User: The target is the monooxygenase YcnE from Burkholderiales.

Target sequence: MHYVFARITVKPEVAELAKSLLLDLVAKSRQHPGCMAYELFQQTEAPHVFQTVEHWKDKADAEAHMKTLHVGAALAAASPLLATGPEIVAYGRLA

Starting antibody Fv, each chain numbered sequentially: VH: EVQLQESGPSLVKPSQTLSLTCSVTGDSVTNGNWSWIRKFPGNKLEYMGYIFYGGITFYHPSLKSRISITRDTSKNQYYLQLNSVTTEDTATYYCASISNYVWGAGTTVTVSS VL: DIVLTQSPATLSVTPGDSVSLSCRASQSVLKFLHWYQQKSHESPRLLIKYASQSMSGIPSRFSGSGSGTDFTLSINSVETEDFGMYFCQQLYGELYTFGGGTKLEIK

Here is the predicted structure of the unmutated complex.
């Protein structure tokens, strides 16, 4: 069991473009081998801030996913929208 | 104001490596998306590839075996290497920042004996 | 990869005419489509970003519309400085690609 949380903060004026891009990323990522869950959230008080909550069968599947062409393309398409660099961190489940 | 300037040879012989430099001012090459694009005779544009944060690169599949895009943060430059060139690689080469919506002036490279 | 088909290939007009240039994508690119103008001996100039957002300093006679697979660049009352090549570019797919271009020329 391997969990990854990614925070994506975009410029406020491009929040709708980012949302569309990230929803498409979610749809493609859910089809990847070893993806147990892939969820996307938008901060209610800061709609330009997005959060993925990802559950992978193991670390190797999450790493293979990050190397796919569709993730690379999503990162490149998001790059001009970002206010800050993405924060991608692995977590262990405690409860 | 972000500015990009290509430099390198204007003539390269077949089978050699084409090496170009993009010098960047007004932004750091560690930020955003830094691209190489070329325009063939006949006005066709081809997106060759890019380098972005973390050194992650993406290349046109037809070029993947012979292209390399790298950067030097101390000089604020990024580079194109294209191995084993043929006359079909004759083009105007542009560096570009997608994040800043800026293109360089372009440099014409002829591949000829 | 995502193929962009621009039409017409050549558009001959008289200054003052209004025109529309088409760009069709082989699959949805959402709104991740840019329009460029390129005049002889110049680098491409970004006119419209993300389908419909005009760049600073671009004349108001240029406008973009569309989403998904069908996109249009409109030029109201063409001026003599507008003649040249126009390209669309998608920035959504795994490989960024350009259309083949539309040449806008004087009739």

Advisor: The structures and binding outcomes here are all predictions, with no affinity measurements behind them.

User: The first step pairs heavy-chain H:p.Phe58Ile with light-chain L:p.Tyr50Trp. H:Phe58 has no steady contact, while L:Tyr50 packs against Leu17 and Leu81 (unprefixed residues are the target's). What happens?

Advisor: Predicted affinity is about the same, so the starting design remains the parent, the best so far. L:Trp50 adds Pro80 to those leucines, without evident benefit, and H:Ile58 finds no steady partner.

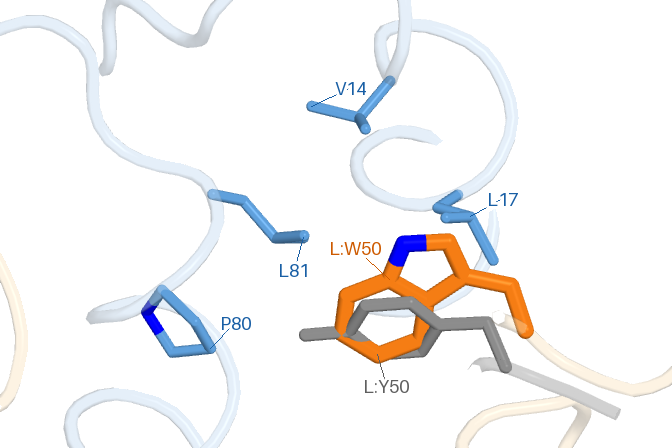
L:p.Tyr50Trp with target Val14, Leu17, Pro80 and Leu81; the old side chain is gray, the new one orange and the target's residues blue. In every panel, a dashed line is a polar contact in that particular model; the text follows the consensus of the predictions, so the two can differ.

User: What about L:p.Phe32Leu with L:p.Glu94Trp? L:Phe32, in CDR-L1, lies against Leu17, Leu21, Ala77 and Leu81; L:Glu94 touches Ala73.

Advisor: The modelled interface deteriorates, and both are dropped. L:Leu32 loses Ala77, and L:Trp94 still reaches only Ala73. A less well filled hydrophobic patch or a poorly accommodated tryptophan could be responsible.

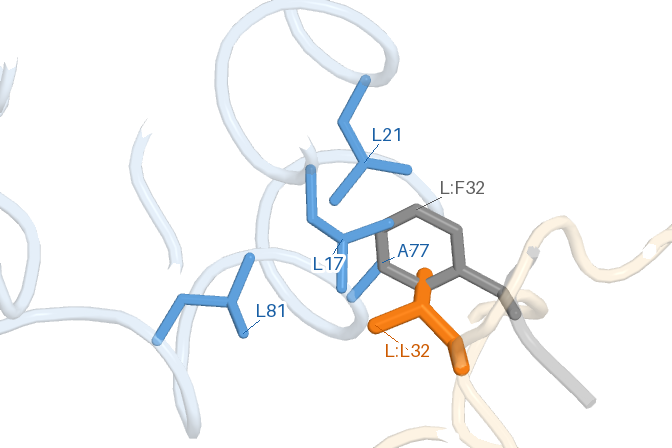
L:p.Phe32Leu with target Leu17, Leu21, Ala77 and Leu81.

User: And H:p.Phe52Ile with H:p.Tyr53Phe, in CDR-H2? The old rings touch Leu75 and Pro86, respectively.

Advisor: The modelled interaction gets stronger, making this the parent. H:Ile52 meets Leu75 and Ser79, H:Phe53 spreads across Leu75, Leu82, Gly85 and Pro86, and H:Phe58 now reaches Ala76. A smaller neighbour and the loss of a hydroxyl may let the ring at H:53 settle onto this nonpolar surface, though neither replacement is tested alone.

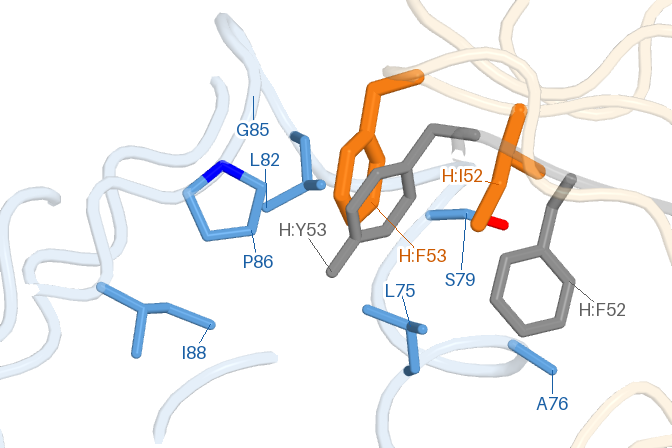
H:p.Phe52Ile and H:p.Tyr53Phe with target Leu75, Ser79, Leu82, Gly85 and Pro86.

User: L:Leu91, in CDR-L3, only grazes Ala77. What does L:p.Leu91Tyr do?

Advisor: Predicted affinity is lower, so leucine stays. L:Tyr91 packs against Pro80, but L:Tyr92 loses its Leu21 contact and its hydrogen bond to Asp24. The bulkier ring may displace its neighbour, outweighing gains elsewhere.

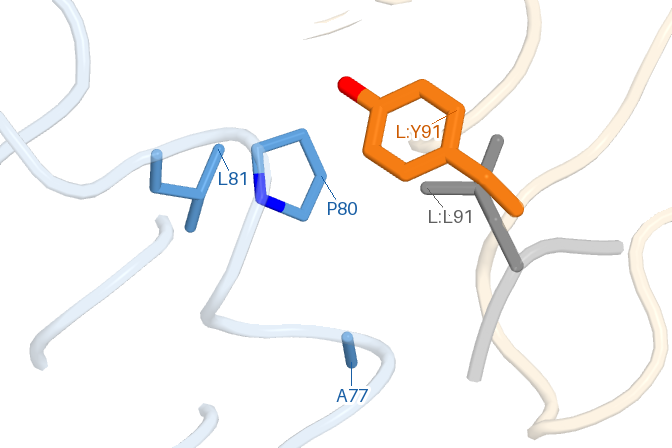
L:p.Leu91Tyr with target Ala77, Pro80 and Leu81.

User: Next is H:p.Asn33His, in CDR-H1. The asparagine hydrogen-bonds to Ser79 and rests against Ser79 and Pro80.

Advisor: The modelled interaction gets weaker, and the parent stands. Histidine keeps those contacts, but H:Tyr50 loses Ala76, and H:Phe53 trades Leu75 for Thr84. The larger side chain perhaps disturbs the adjacent CDR-H2 packing.

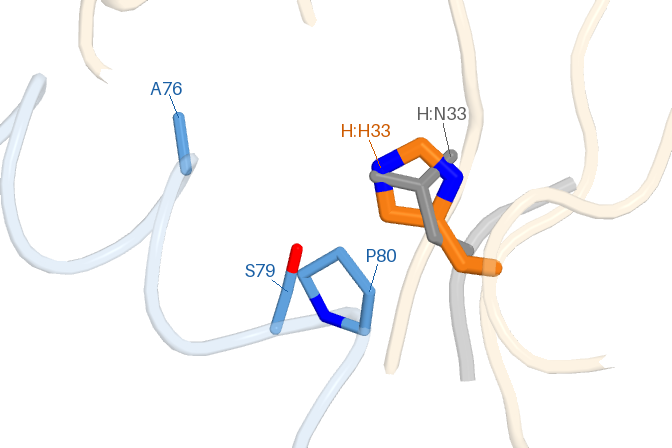
H:p.Asn33His with target Ala76, Ser79 and Pro80.

User: How does L:p.Leu30Arg fare? That CDR-L1 leucine sits against Leu21.

Advisor: The modelled interface improves, and the arginine joins the parent. It hydrogen-bonds to Ser20. Elsewhere H:Asn31 meets Gly85, H:Tyr101 bonds to Lys11 and L:Lys49 forms a salt bridge with Glu13, although L:Tyr92 loses its bond to Asp24. A long, positive side chain probably suits this polar edge, with acidic Asp24 nearby.

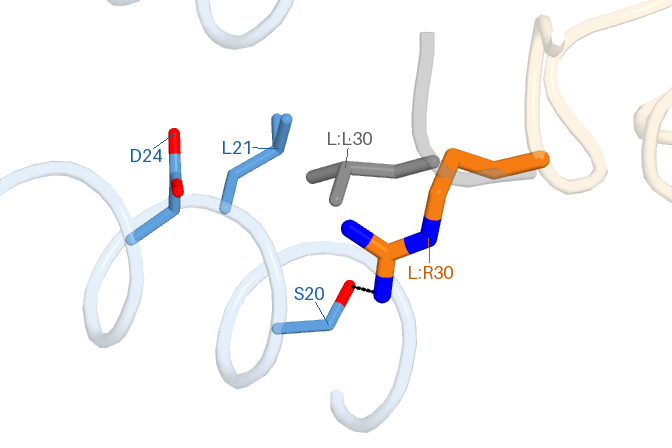
L:p.Leu30Arg with target Ser20, Leu21 and Asp24.

User: Now H:p.Tyr50Phe comes with L:p.Phe32Leu. H:Tyr50 just brushes Ala76, and L:Phe32 covers Leu17, Leu21 and Leu81.

Advisor: Predicted affinity hardly moves, and neither is kept. H:Phe50 packs against Ala76, while L:Leu32 loses Leu81 and several other light-chain contacts lapse. The heavy-chain gain may offset those losses.

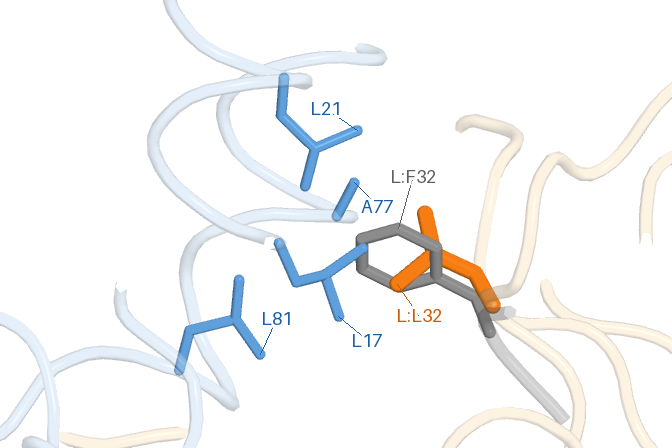
L:p.Phe32Leu with target Leu17, Leu21, Ala77 and Leu81.

User: What of H:p.Tyr101Trp with L:p.Gln53Lys? H:Tyr101, in CDR-H3, hydrogen-bonds to Lys11, and L:Gln53 to the Glu13 backbone.

Advisor: This pair weakens the modelled interaction and is discarded. L:Lys53 preserves the backbone bond, but H:Trp101 has no steady contact, and the L:Lys49 salt bridge and some packing disappear. Losing the hydroxyl that can accept a bond from Lys11 is plausibly costly, though either replacement could contribute.

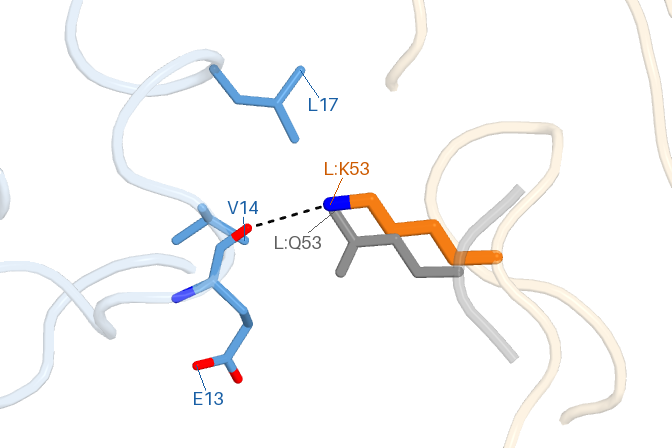
L:p.Gln53Lys with target Glu13, Val14 and Leu17.

User: And L:p.Phe32Met alone, replacing the ring that covers the three leucines?

Advisor: Predicted affinity is lower, so phenylalanine remains. L:Met32 touches Leu17, Ala77 and Leu81 but not Leu21, and H:Ile98 loses Pro80. L:Arg30 gains Leu21 and a salt bridge with Asp24, which is not enough. A flexible chain probably fills this patch less well than a broad, rigid ring.

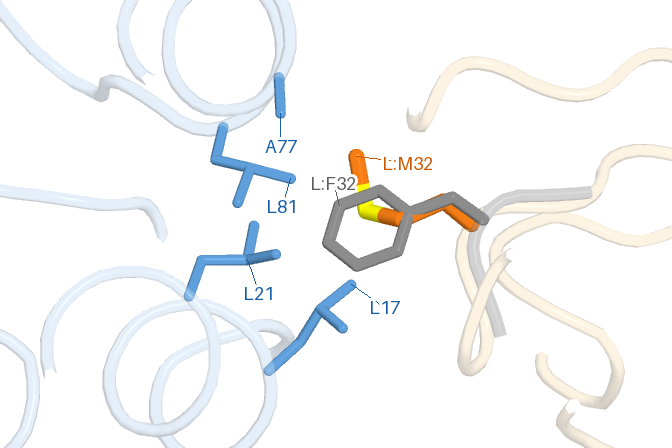
L:p.Phe32Met with target Leu17, Leu21, Ala77 and Leu81.

User: Consider H:p.Asn33Val with H:p.Ser99Thr. H:Asn33 touches and hydrogen-bonds to Ser79; the H:Ser99 backbone bonds to Lys11.

Advisor: Together they make the modelled interface deteriorate, and the parent is retained. H:Thr99 keeps the backbone bond. H:Val33 packs against Ser79 and Pro80, but its side chain cannot hydrogen-bond, a likely cost. L:Gln53 also loses its bond to Glu13.

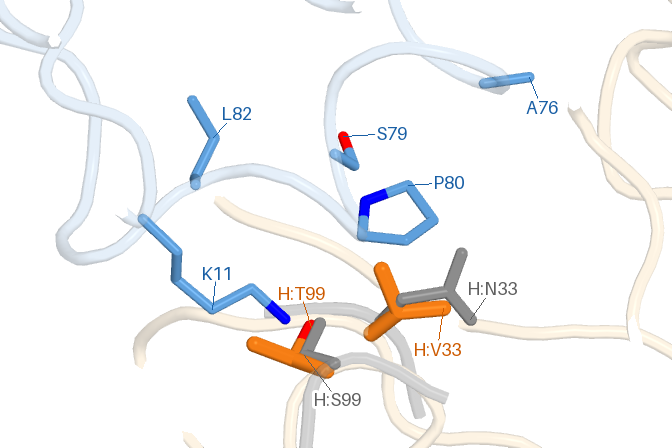
H:p.Asn33Val and H:p.Ser99Thr with target Lys11, Ser79 and Pro80.

User: What follows from H:p.Phe53Val with L:p.Phe32Val? The first ring covers Leu75, Leu82 and Pro86, the second Leu17, Leu21 and Leu81.

Advisor: Predicted affinity is far lower, and both are rejected. No reliable binding arrangement emerges, so new contacts cannot be described. Shrinking both rings presumably strips two hydrophobic anchors at once.

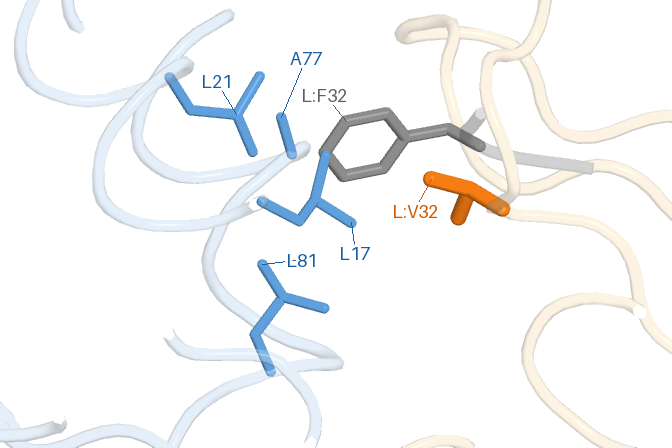
L:p.Phe32Val with target Leu17, Leu21, Ala77 and Leu81.

User: H:Ile98, in CDR-H3, rests on Pro80. How about H:p.Ile98Leu?

Advisor: The modelled interaction is essentially unchanged, as is the parent. Leucine also rests on Pro80, and L:Arg30 gains a salt bridge with Asp24. The proline seems to accept either aliphatic shape.

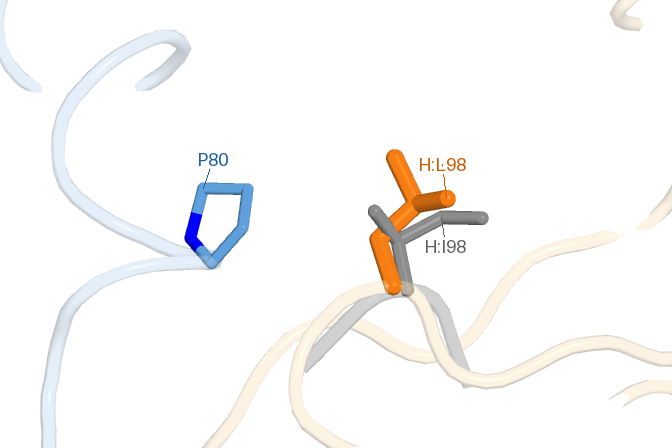
H:p.Ile98Leu with target Pro80.

User: Then comes H:p.Tyr101Gln with L:p.Phe32Leu, replacing the tyrosine bonded to Lys11 and the ring on the three leucines.

Advisor: The modelled interface deteriorates sharply, so neither carries forward. H:Gln101 scarcely reaches Lys11, L:Leu32 loses Leu81, and L:Gln53 loses its bond, although L:Tyr96 gains one to Ser79. Since L:Leu32 is tolerated alongside H:Phe50, losing H:Tyr101 may matter considerably, but the effects are not separated.

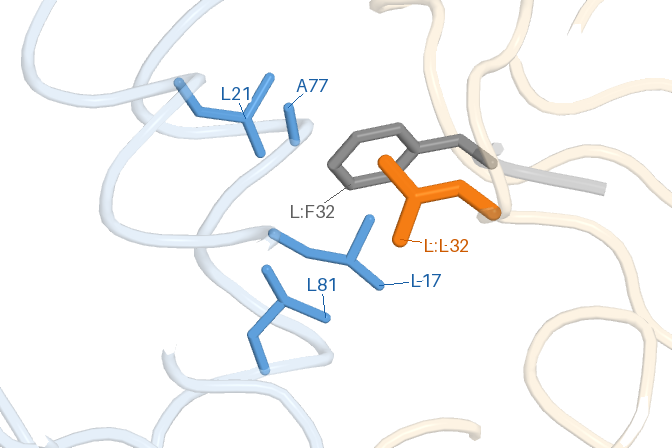
L:p.Phe32Leu with target Leu17, Leu21, Ala77 and Leu81.

User: What does H:p.Ser99Thr do alone, where the serine's backbone bonds to Lys11?

Advisor: Predicted affinity stays level, and serine is kept. Threonine preserves that bond, adds one to the Ser79 backbone and touches Pro80; why this brings no benefit is unclear. The result points to H:Val33 as the likelier liability in their earlier pairing.

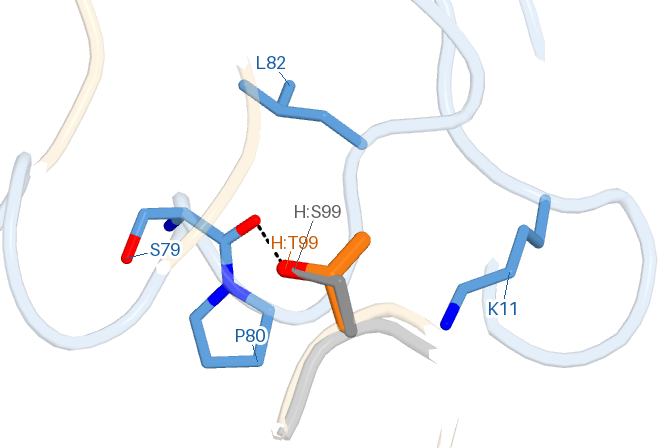
H:p.Ser99Thr with target Lys11, Ser79, Pro80 and Leu82.

User: And H:p.Phe58Tyr with H:p.Ile98Met? H:Phe58 lies against Ala76, and H:Ile98 against Pro80.

Advisor: Predicted affinity is higher, and both enter the parent. H:Tyr58 keeps Ala76, touches Gly72 and hydrogen-bonds to its backbone, while H:Met98 stays on Pro80. Glycine leaves the backbone accessible to a hydroxyl, a plausible source of the gain, though methionine may contribute too.

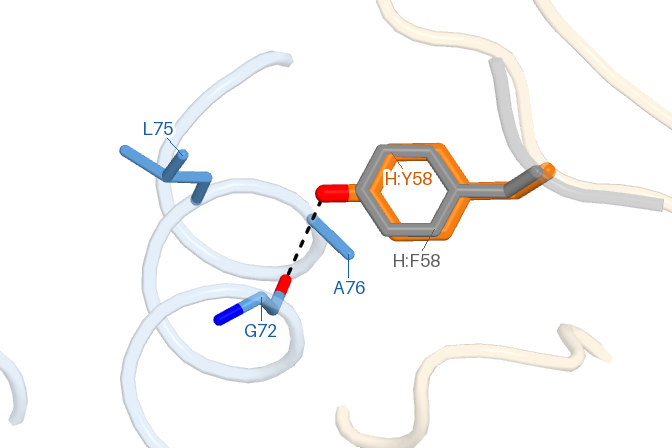
H:p.Phe58Tyr with target Gly72, Leu75 and Ala76.

User: Framework residue L:Lys49 now lies against Glu13. What about L:p.Lys49Gly?

Advisor: There is little change in the modelled interaction, so lysine stays. Glycine makes no steady contact, suggesting that this peripheral pairing contributes little.

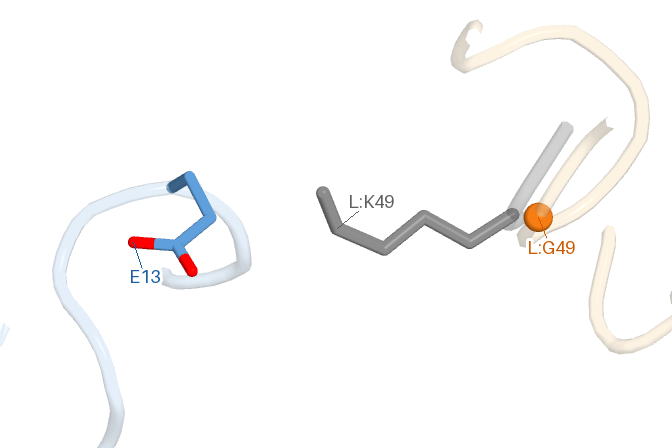
L:p.Lys49Gly with target Glu13.

User: Which design is best overall?

Advisor: The one carrying H:p.Phe52Ile, H:p.Tyr53Phe, H:p.Phe58Tyr, H:p.Ile98Met and L:p.Leu30Arg. Its predicted affinity is far higher than the starting design's, and its interface is modelled with confidence.

Its sequence: VH: EVQLQESGPSLVKPSQTLSLTCSVTGDSVTNGNWSWIRKFPGNKLEYMGYIIFGGITYYHPSLKSRISITRDTSKNQYYLQLNSVTTEDTATYYCASMSNYVWGAGTTVTVSS VL: DIVLTQSPATLSVTPGDSVSLSCRASQSVRKFLHWYQQKSHESPRLLIKYASQSMSGIPSRFSGSGSGTDFTLSINSVETEDFGMYFCQQLYGELYTFGGGTKLEIK

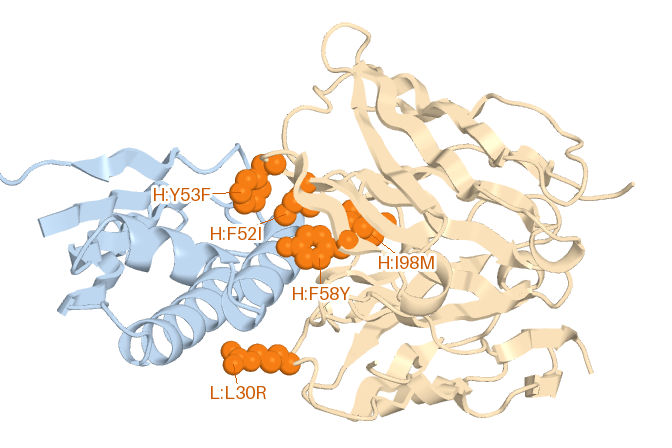
The final complex, with the target pale blue, the binder pale orange and side chains that differ from the start as orange spheres.

User: What does this target want from a binder?

Advisor: The predictions favor broad rings on two hydrophobic patches: L:Phe32 on Leu17, Leu21 and Leu81, and H:Phe53, supported by H:Ile52, on Leu75, Leu82 and Pro86. Between them, Pro80 accepts a nonpolar chain at H:98, and Ser79 suits a compact hydrogen-bonding residue, H:Asn33.

Around this core, they favor polar partners: L:Arg30 for Ser20 and Asp24, H:Tyr101 for Lys11, and H:Tyr58 for the Gly72 backbone, though the evidence for both tyrosines comes from paired replacements.

They argue against shrinking both anchor rings, putting methionine at L:32, adding bulk at H:33 or L:91, and giving up the side-chain bonds to Ser79 or Lys11. Extra contacts alone do not ensure higher predicted affinity, particularly when a replacement unsettles its neighbours.